Client: The target is cytochrome P450 from Trifolium: MKILSWNIRGLGGLEKRKAVSRLVGDKHPFILCLQETKMQVCDASLCSAIWGCSSYDFSYLSSVGASGGLLTIWDSSEVEVWASTSREHVLWCHGRFIKSGEHFYLANVYAPCDLCAK

The starting nanobody, numbered sequentially like the target, is: QVQLQESGGGLVQAGGSLRLSCAASGITIRGNALAWYRQTPGKQRERIAIIKIGGNTNYVDSVKGRFTISRDDAKNTMYLQMNSLIPEDTAVYYCNLPFPDNGEERNFWGRGTQVTVSS

A model of the two together, with the target as the first chain:
Amino acid sequence: MKILSWNIRGLGGLEKRKAVSRLVGDKHPFILCLQETKMQVCDASLCSAIWGCSSYDFSYLSSVGASGGLLTIWDSSEVEVWASTSREHVLWCHGRFIKSGEHFYLANVYAPCDLCAK
Amino acid sequence: QVQLQESGGGLVQAGGSLRLSCAASGITIRGNALAWYRQTPGKQRERIAIIKIGGNTNYVDSVKGRFTISRDDAKNTMYLQMNSLIPEDTAVYYCNLPFPDNGEERNFWGRGTQVTVSS
């Protein structure tokens, strides 16, 4: 099981999207947390380009202009997320790991050090 | 306090259609996954459809292609469109809000609505 975090500093360009897609293909993470997306909207088209053909789901927090933005994507065959909400500069997820049934909380935070699952 | 209210159940002929609704109060459904379950007498309640936070859906094989789960976050309501109904679809249908982000750390269920499919 892998949870990866990356301060991407812009996800609007093709080169950054390709880089994220390669990381997903190489590491096969259960959960990917991206910070500083600089995207007001993250849609299924963007997430499919990054994650590929595998099952996924996602949640995001819009940037304010060219600042901030958070995107959390997860493998929906390995992780079931029930709730995702945002408060200020934090995007929360609450779910379970399907195989173990264990519940988790995960914070995706725009900060110098990224937070892991709680 | 969170309440879920199902509606739209009833008696229908085989081959017919029904649309179930689940209205939520005391919580906004935006940001939460939502599911439909059904239960026949003597059997365990089974999850038949889930709509995820990003809008992707999943179904059990017995209803794929016939049932469609959807959500209207502005109306705080979830739906189940049931087409090509067969007598085996007869059950009590429950809407489910699994572990919503409201501080209570539990599942919420509606009271259920009966669907009866006659041959």

Consultant: Every structure and binding outcome here is computed, not measured.

Client: The first trial makes I53V and N56Y in the binder's CDR2. What happens?

Consultant: Ile53 packs against target Val81, Ala83 and Ser84, with a backbone hydrogen bond to Asp57, while Asn56 bonds to target Tyr56's backbone. Predicted affinity is lower. No reliable pose emerges, and neither edit can be blamed alone.

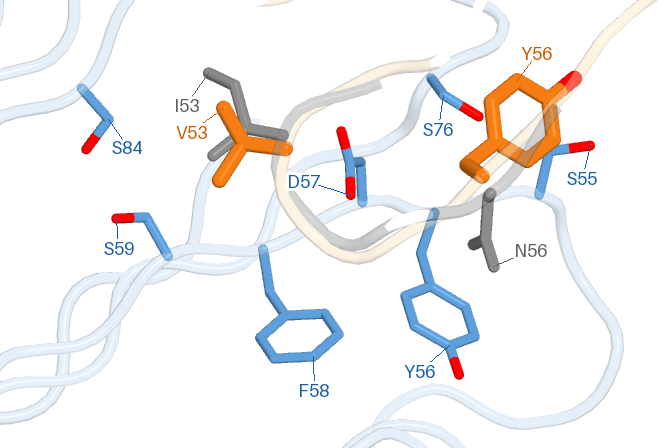
I53V and N56Y overlaid on the earlier pose near target Tyr56, Asp57 and Ser84, with old side chains gray, new ones orange and target residues blue. These views use one predicted model apiece and draw its polar contacts as dashes; some don't hold up in repeat predictions, and the text doesn't count them.

Client: What about N56S with P98F?

Consultant: Asn56 has that same bond, and Pro98 in CDR3 rests on target Trp82. The pair underperforms in silico. Its placement is uncertain, leaving no contacts to explain why.

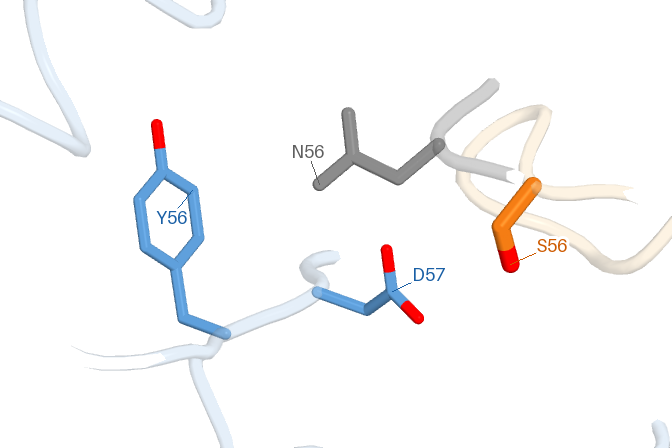
N56S beside target Tyr56 and Asp57.

Client: And G31R, in CDR1?

Consultant: Gly31 makes a backbone-to-backbone hydrogen bond with target Ser84. The edit is expected to reduce affinity. No dependable pose results; perhaps arginine fits poorly where the two backbones meet.

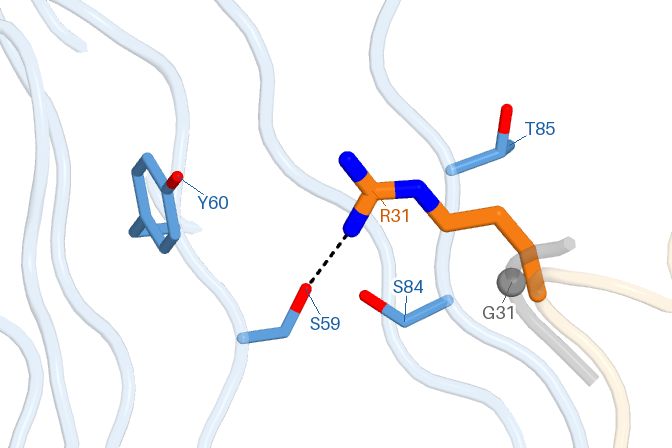
G31R near target Ser84 and Thr85.

Client: How does F99G fare?

Consultant: Phe99 in CDR3 lies against target Trp82, His94 and His103. The variant is far superior by the score and becomes the current lead. Gly99 only grazes Trp82, but binder Pro100 now packs there, and Ile53 reaches target Trp74. Binder Ala33 and Pro98 stop packing on Trp82, and Asp101 loses its hydrogen bond to target Thr85. Removing the ring probably lets the loop settle more favorably.

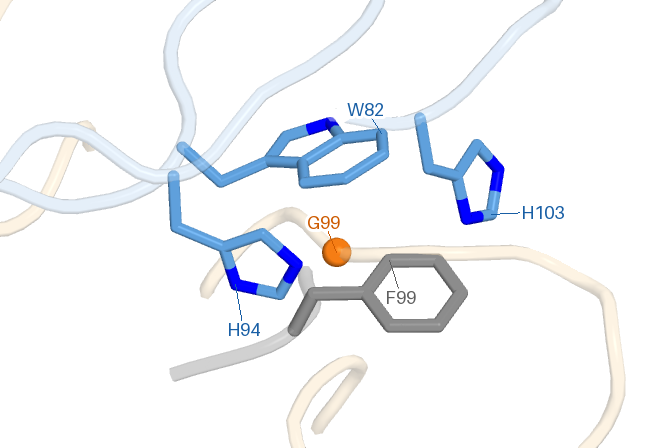
F99G with target Trp82, His94 and His103.

Client: Next, D101E and E105R in CDR3?

Consultant: Neither old residue holds a steady contact in the current lead. Predicted affinity is higher, so both edits carry forward. Glu101 still has no stable partner, and Arg105 brushes target Trp82, Ala83 and His94. Such light contacts do little to explain the gain.

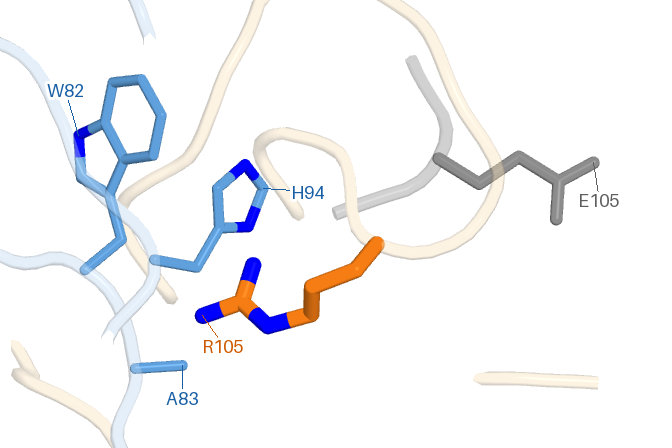
E105R near target Trp82, Ala83 and His94, with the old binder overlaid on the new pose.

Client: Suppose we combine G31L, I53F, G54F and G99L?

Consultant: Gly31 bonds to target Ser84, Ile53 fills the patch around Trp74 and Val81, Gly54's backbone bonds to Asp57 and Phe58, and Gly99 skims Trp82. This set underperforms badly in silico, with no credible pose. Added bulk may crowd these close approaches, though no single culprit is isolated.

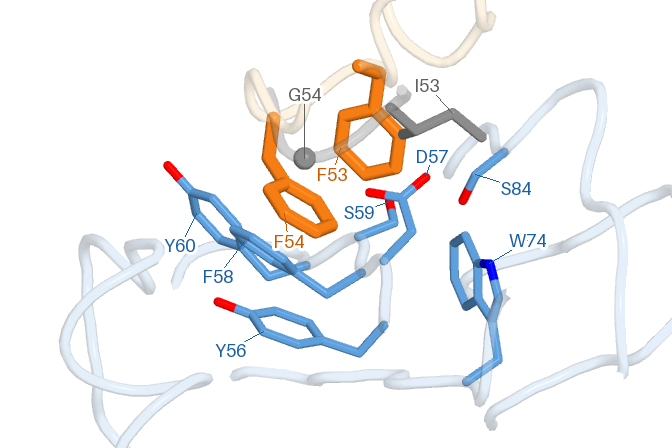
I53F and G54F overlaid on the earlier pose near target Asp57, Phe58 and Trp74.

Client: What of I29F and R30G in CDR1, with N56I and N58E in CDR2?

Consultant: Only Asn56 has a steady contact, its bond to target Tyr56. The combination is expected to enhance affinity and becomes the current lead. Ile56 packs against target Tyr56 and Phe58, while binder Lys52 now bonds to Tyr56's backbone. Glu58 grazes target Ser55; Phe29 and Gly30 have no lasting contacts. A hydrophobic side chain against two aromatic rings plausibly helps, but the credit belongs to the set.

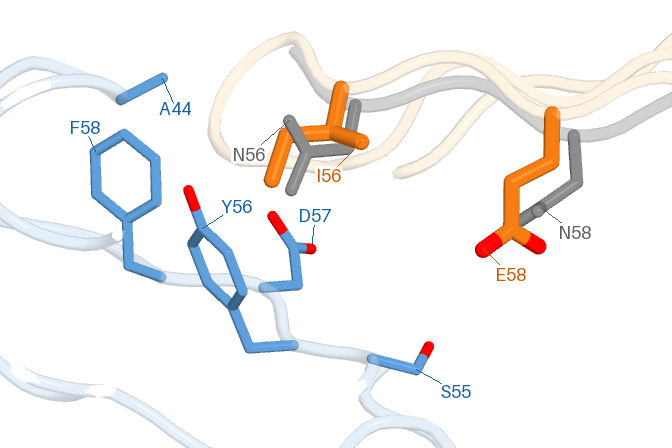
N56I and N58E near target Ser55, Tyr56 and Phe58.

Client: How about N32Q, I53V, G54R and I56V?

Consultant: Asn32 in CDR1 lightly touches target Trp82 and Ala83. Ile53 and Gly54 supply backbone bonds around Asp57, and Ile56 covers the aromatic pair. Predicted affinity is much lower. Gln32 packs on target Ala83, and Arg54 gains a salt bridge to Asp57 and packing on Phe58. However, those backbone bonds vanish, Val56 leaves the rings, and binder Lys52 loses its contacts. The new charge pair apparently cannot replace that network.

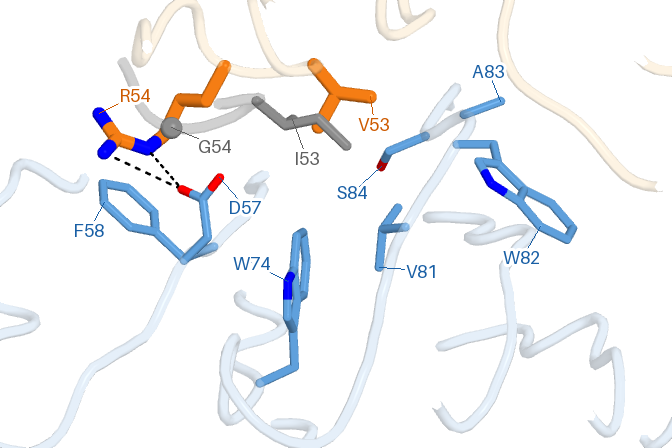
I53V and G54R near target Asp57, Phe58 and Trp74.

Client: And G54I with P98T?

Consultant: Gly54 bonds to target Asp57 and Phe58, while Pro98 just reaches Glu80 and Trp82. The result is far inferior by the score. The binder adopts a different pose, with Ile54 on target Tyr56 and Thr98 grazing Asp57. Losing glycine's close backbone fit may contribute, although the proline changes too.

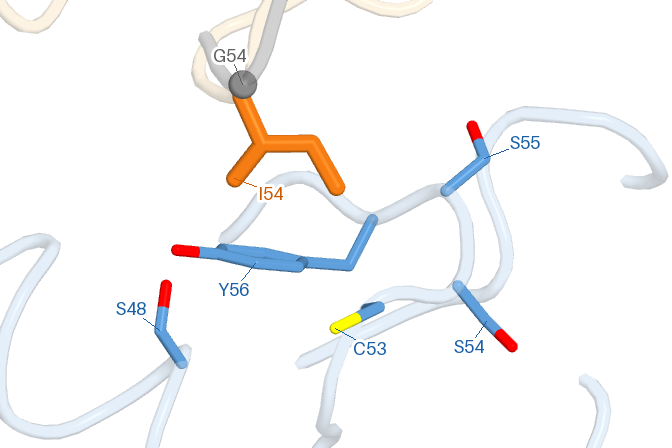
G54I near target Ser55 and Tyr56, with the old binder overlaid on the new pose.

Client: What do K52R, I53L, P100Y and R105K do?

Consultant: Lys52 bonds to target Tyr56 and Ser76 and lies against Asp57. Ile53 fills its patch, Pro100 packs on Trp82 and His94, and Arg105 brushes Trp82 and Ala83. Together the edits are expected to reduce affinity sharply. No trustworthy pose remains, so the cause is unresolved, although three of the swaps look conservative.

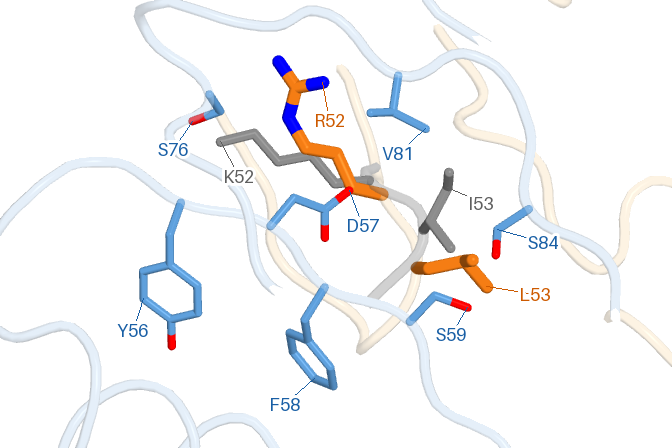
I53L and K52R overlaid on the earlier pose near target Asp57, Ser76 and Val81.

Client: What if I53L is paired with G31Y?

Consultant: Gly31 has its Ser84 bond, and Ile53 packs on target Ser59, Trp74, Val81, Ala83 and Ser84. In silico, this underperforms by a wide margin. Both positions keep their backbone bonds, and Tyr31 adds packing on target Thr85, but Leu53 loses Ser59 and Ser84. Leucine's different branching may fit less snugly, though tyrosine could also be responsible.

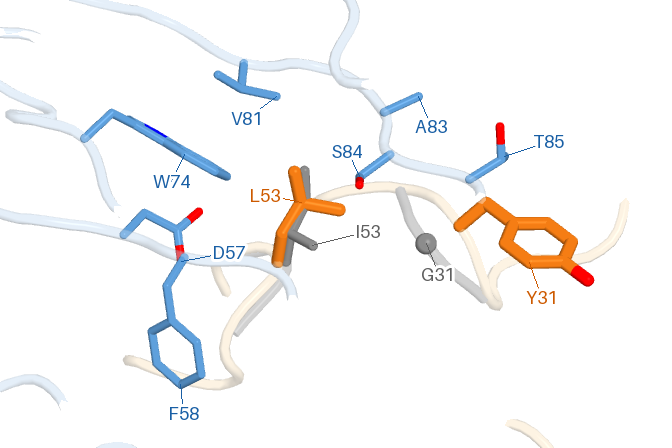
I53L and G31Y near target Trp74, Ser84 and Thr85.

Client: And P100K alone?

Consultant: Pro100 sits against target Trp82 and His94. Predicted affinity is far lower. Lys100 keeps Trp82 but trades His94 for His103. Proline's compact ring probably suits this aromatic surface, and steadies the loop, better than a flexible, charged chain.

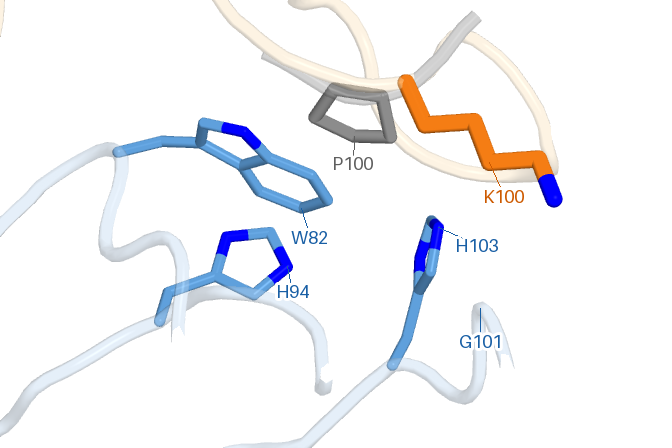
P100K with target Trp82, His94 and His103.

Client: What does R105T do?

Consultant: Arg105 makes only glancing contact with target Trp82 and Ala83. The variant is inferior by the score. Thr105 has no steady contact, although binder Glu104 gains a hydrogen bond to target Tyr105. Arginine's reach or charge seems to matter despite its light touch.

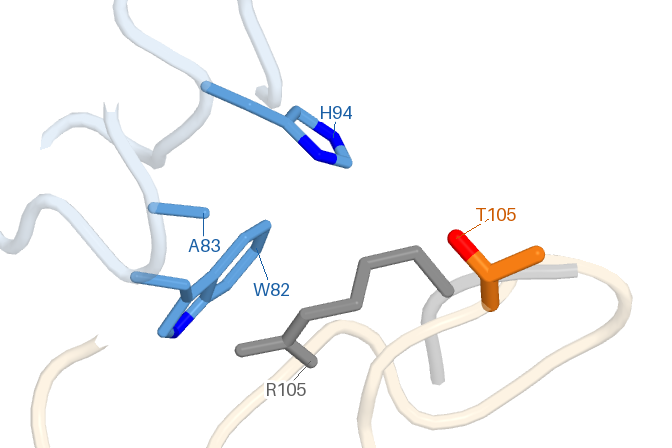
R105T near target Trp82, Ala83 and His94.

Client: How do G54I and G99F fare together?

Consultant: Gly54 holds target Asp57 and Phe58 through its backbone, and Gly99 skims Trp82. Predicted affinity is markedly lower, and the pose is unreliable. This agrees with the earlier gain from removing Phe99, but Ile54 may also contribute.

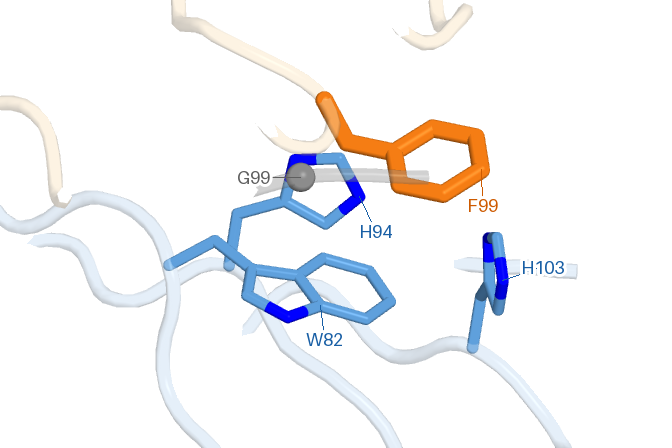
G99F near target Trp82, His94 and His103.

Client: What about K52T and I53F?

Consultant: Lys52 links target Tyr56, Asp57 and Ser76, while Ile53 nestles by Trp74. The pair is far inferior by the score, with no convincing pose. Threonine may be too short for lysine's bonds, or phenylalanine too large for the patch.

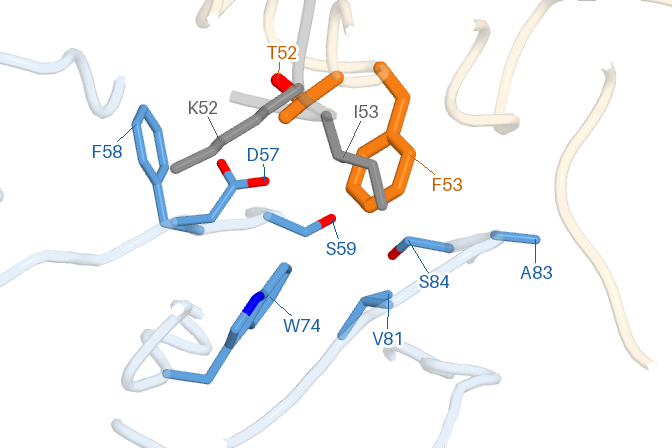
I53F and K52T near target Asp57, Trp74 and Val81.

Client: And P98I with P100L?

Consultant: Pro98 grazes target Glu80 and Trp82, and Pro100 packs on Trp82 and His94. These edits are expected to reduce affinity substantially. Both new side chains pack on Trp82, and Leu100 also meets Ala83 and His94. Yet the pose shifts, breaking binder Ala33's backbone bond to Trp82 and Ile53's packing on Ala83. The prolines may hold CDR3 in a shape that preserves those contacts.

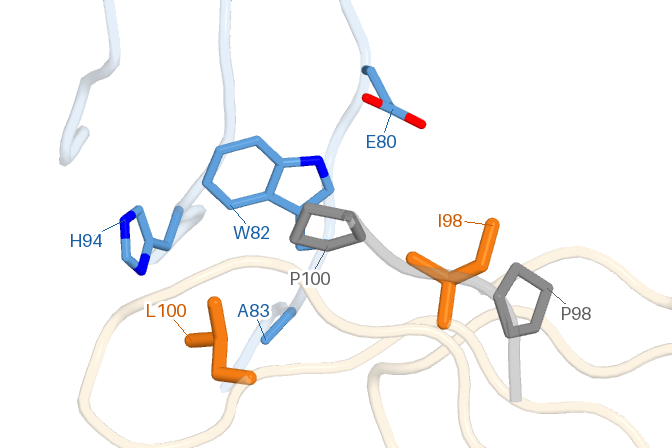
P100L and P98I near target Trp82, Ala83 and His94, with the old binder overlaid on the new pose.

Client: What happens with K52I, G54T, G55Q and I56F?

Consultant: In this CDR2 stretch, Lys52 and Gly54 supply hydrogen bonds, Gly55 brushes target Asp57, and Ile56 covers target Tyr56 and Phe58. The variant underperforms severely in silico. No pose can be trusted; possibly the loop cannot keep its shape without its glycines.

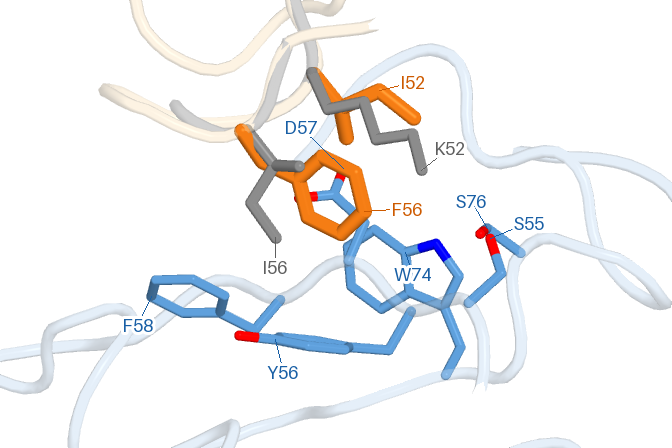
I56F and K52I overlaid on the earlier pose near target Tyr56, Phe58 and Ser76.

Client: Which design is best overall?

Consultant: The one carrying I29F, R30G, N56I, N58E, F99G, D101E and E105R. It is far superior to the start by the score, with a confidently predicted interface: QVQLQESGGGLVQAGGSLRLSCAASGITFGGNALAWYRQTPGKQRERIAIIKIGGITEYVDSVKGRFTISRDDAKNTMYLQMNSLIPEDTAVYYCNLPGPENGERRNFWGRGTQVTVSS

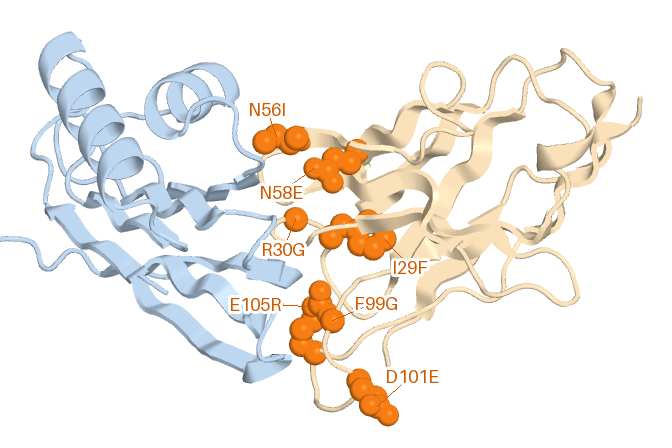
The whole final complex, with the target pale blue, the binder pale orange and side chains that differ from the start as orange spheres.

Client: So what does this target want from a binder?

Consultant: The predictions favor backbone pairing with its strands: binder Gly31 with target Ser84, Ala33 with Trp82, and Gly54 with Phe58. Around that, they favor a long hydrogen-bond donor at binder Lys52, Ile53's branched shape against target Trp74, Val81 and Ala83, and hydrophobic Ile56 against target Tyr56 and Phe58. In CDR3, they prefer glycine at 99, a compact proline at 100 against target Trp82 and His94, and arginine over threonine at 105.

They disfavor bulk at binder positions 31, 54 and 99, replacing the CDR3 prolines, and even similar substitutes for Ile53, though much of that evidence comes from combined edits. Extra packing or a salt bridge is not predicted to pay when backbone bonds are lost.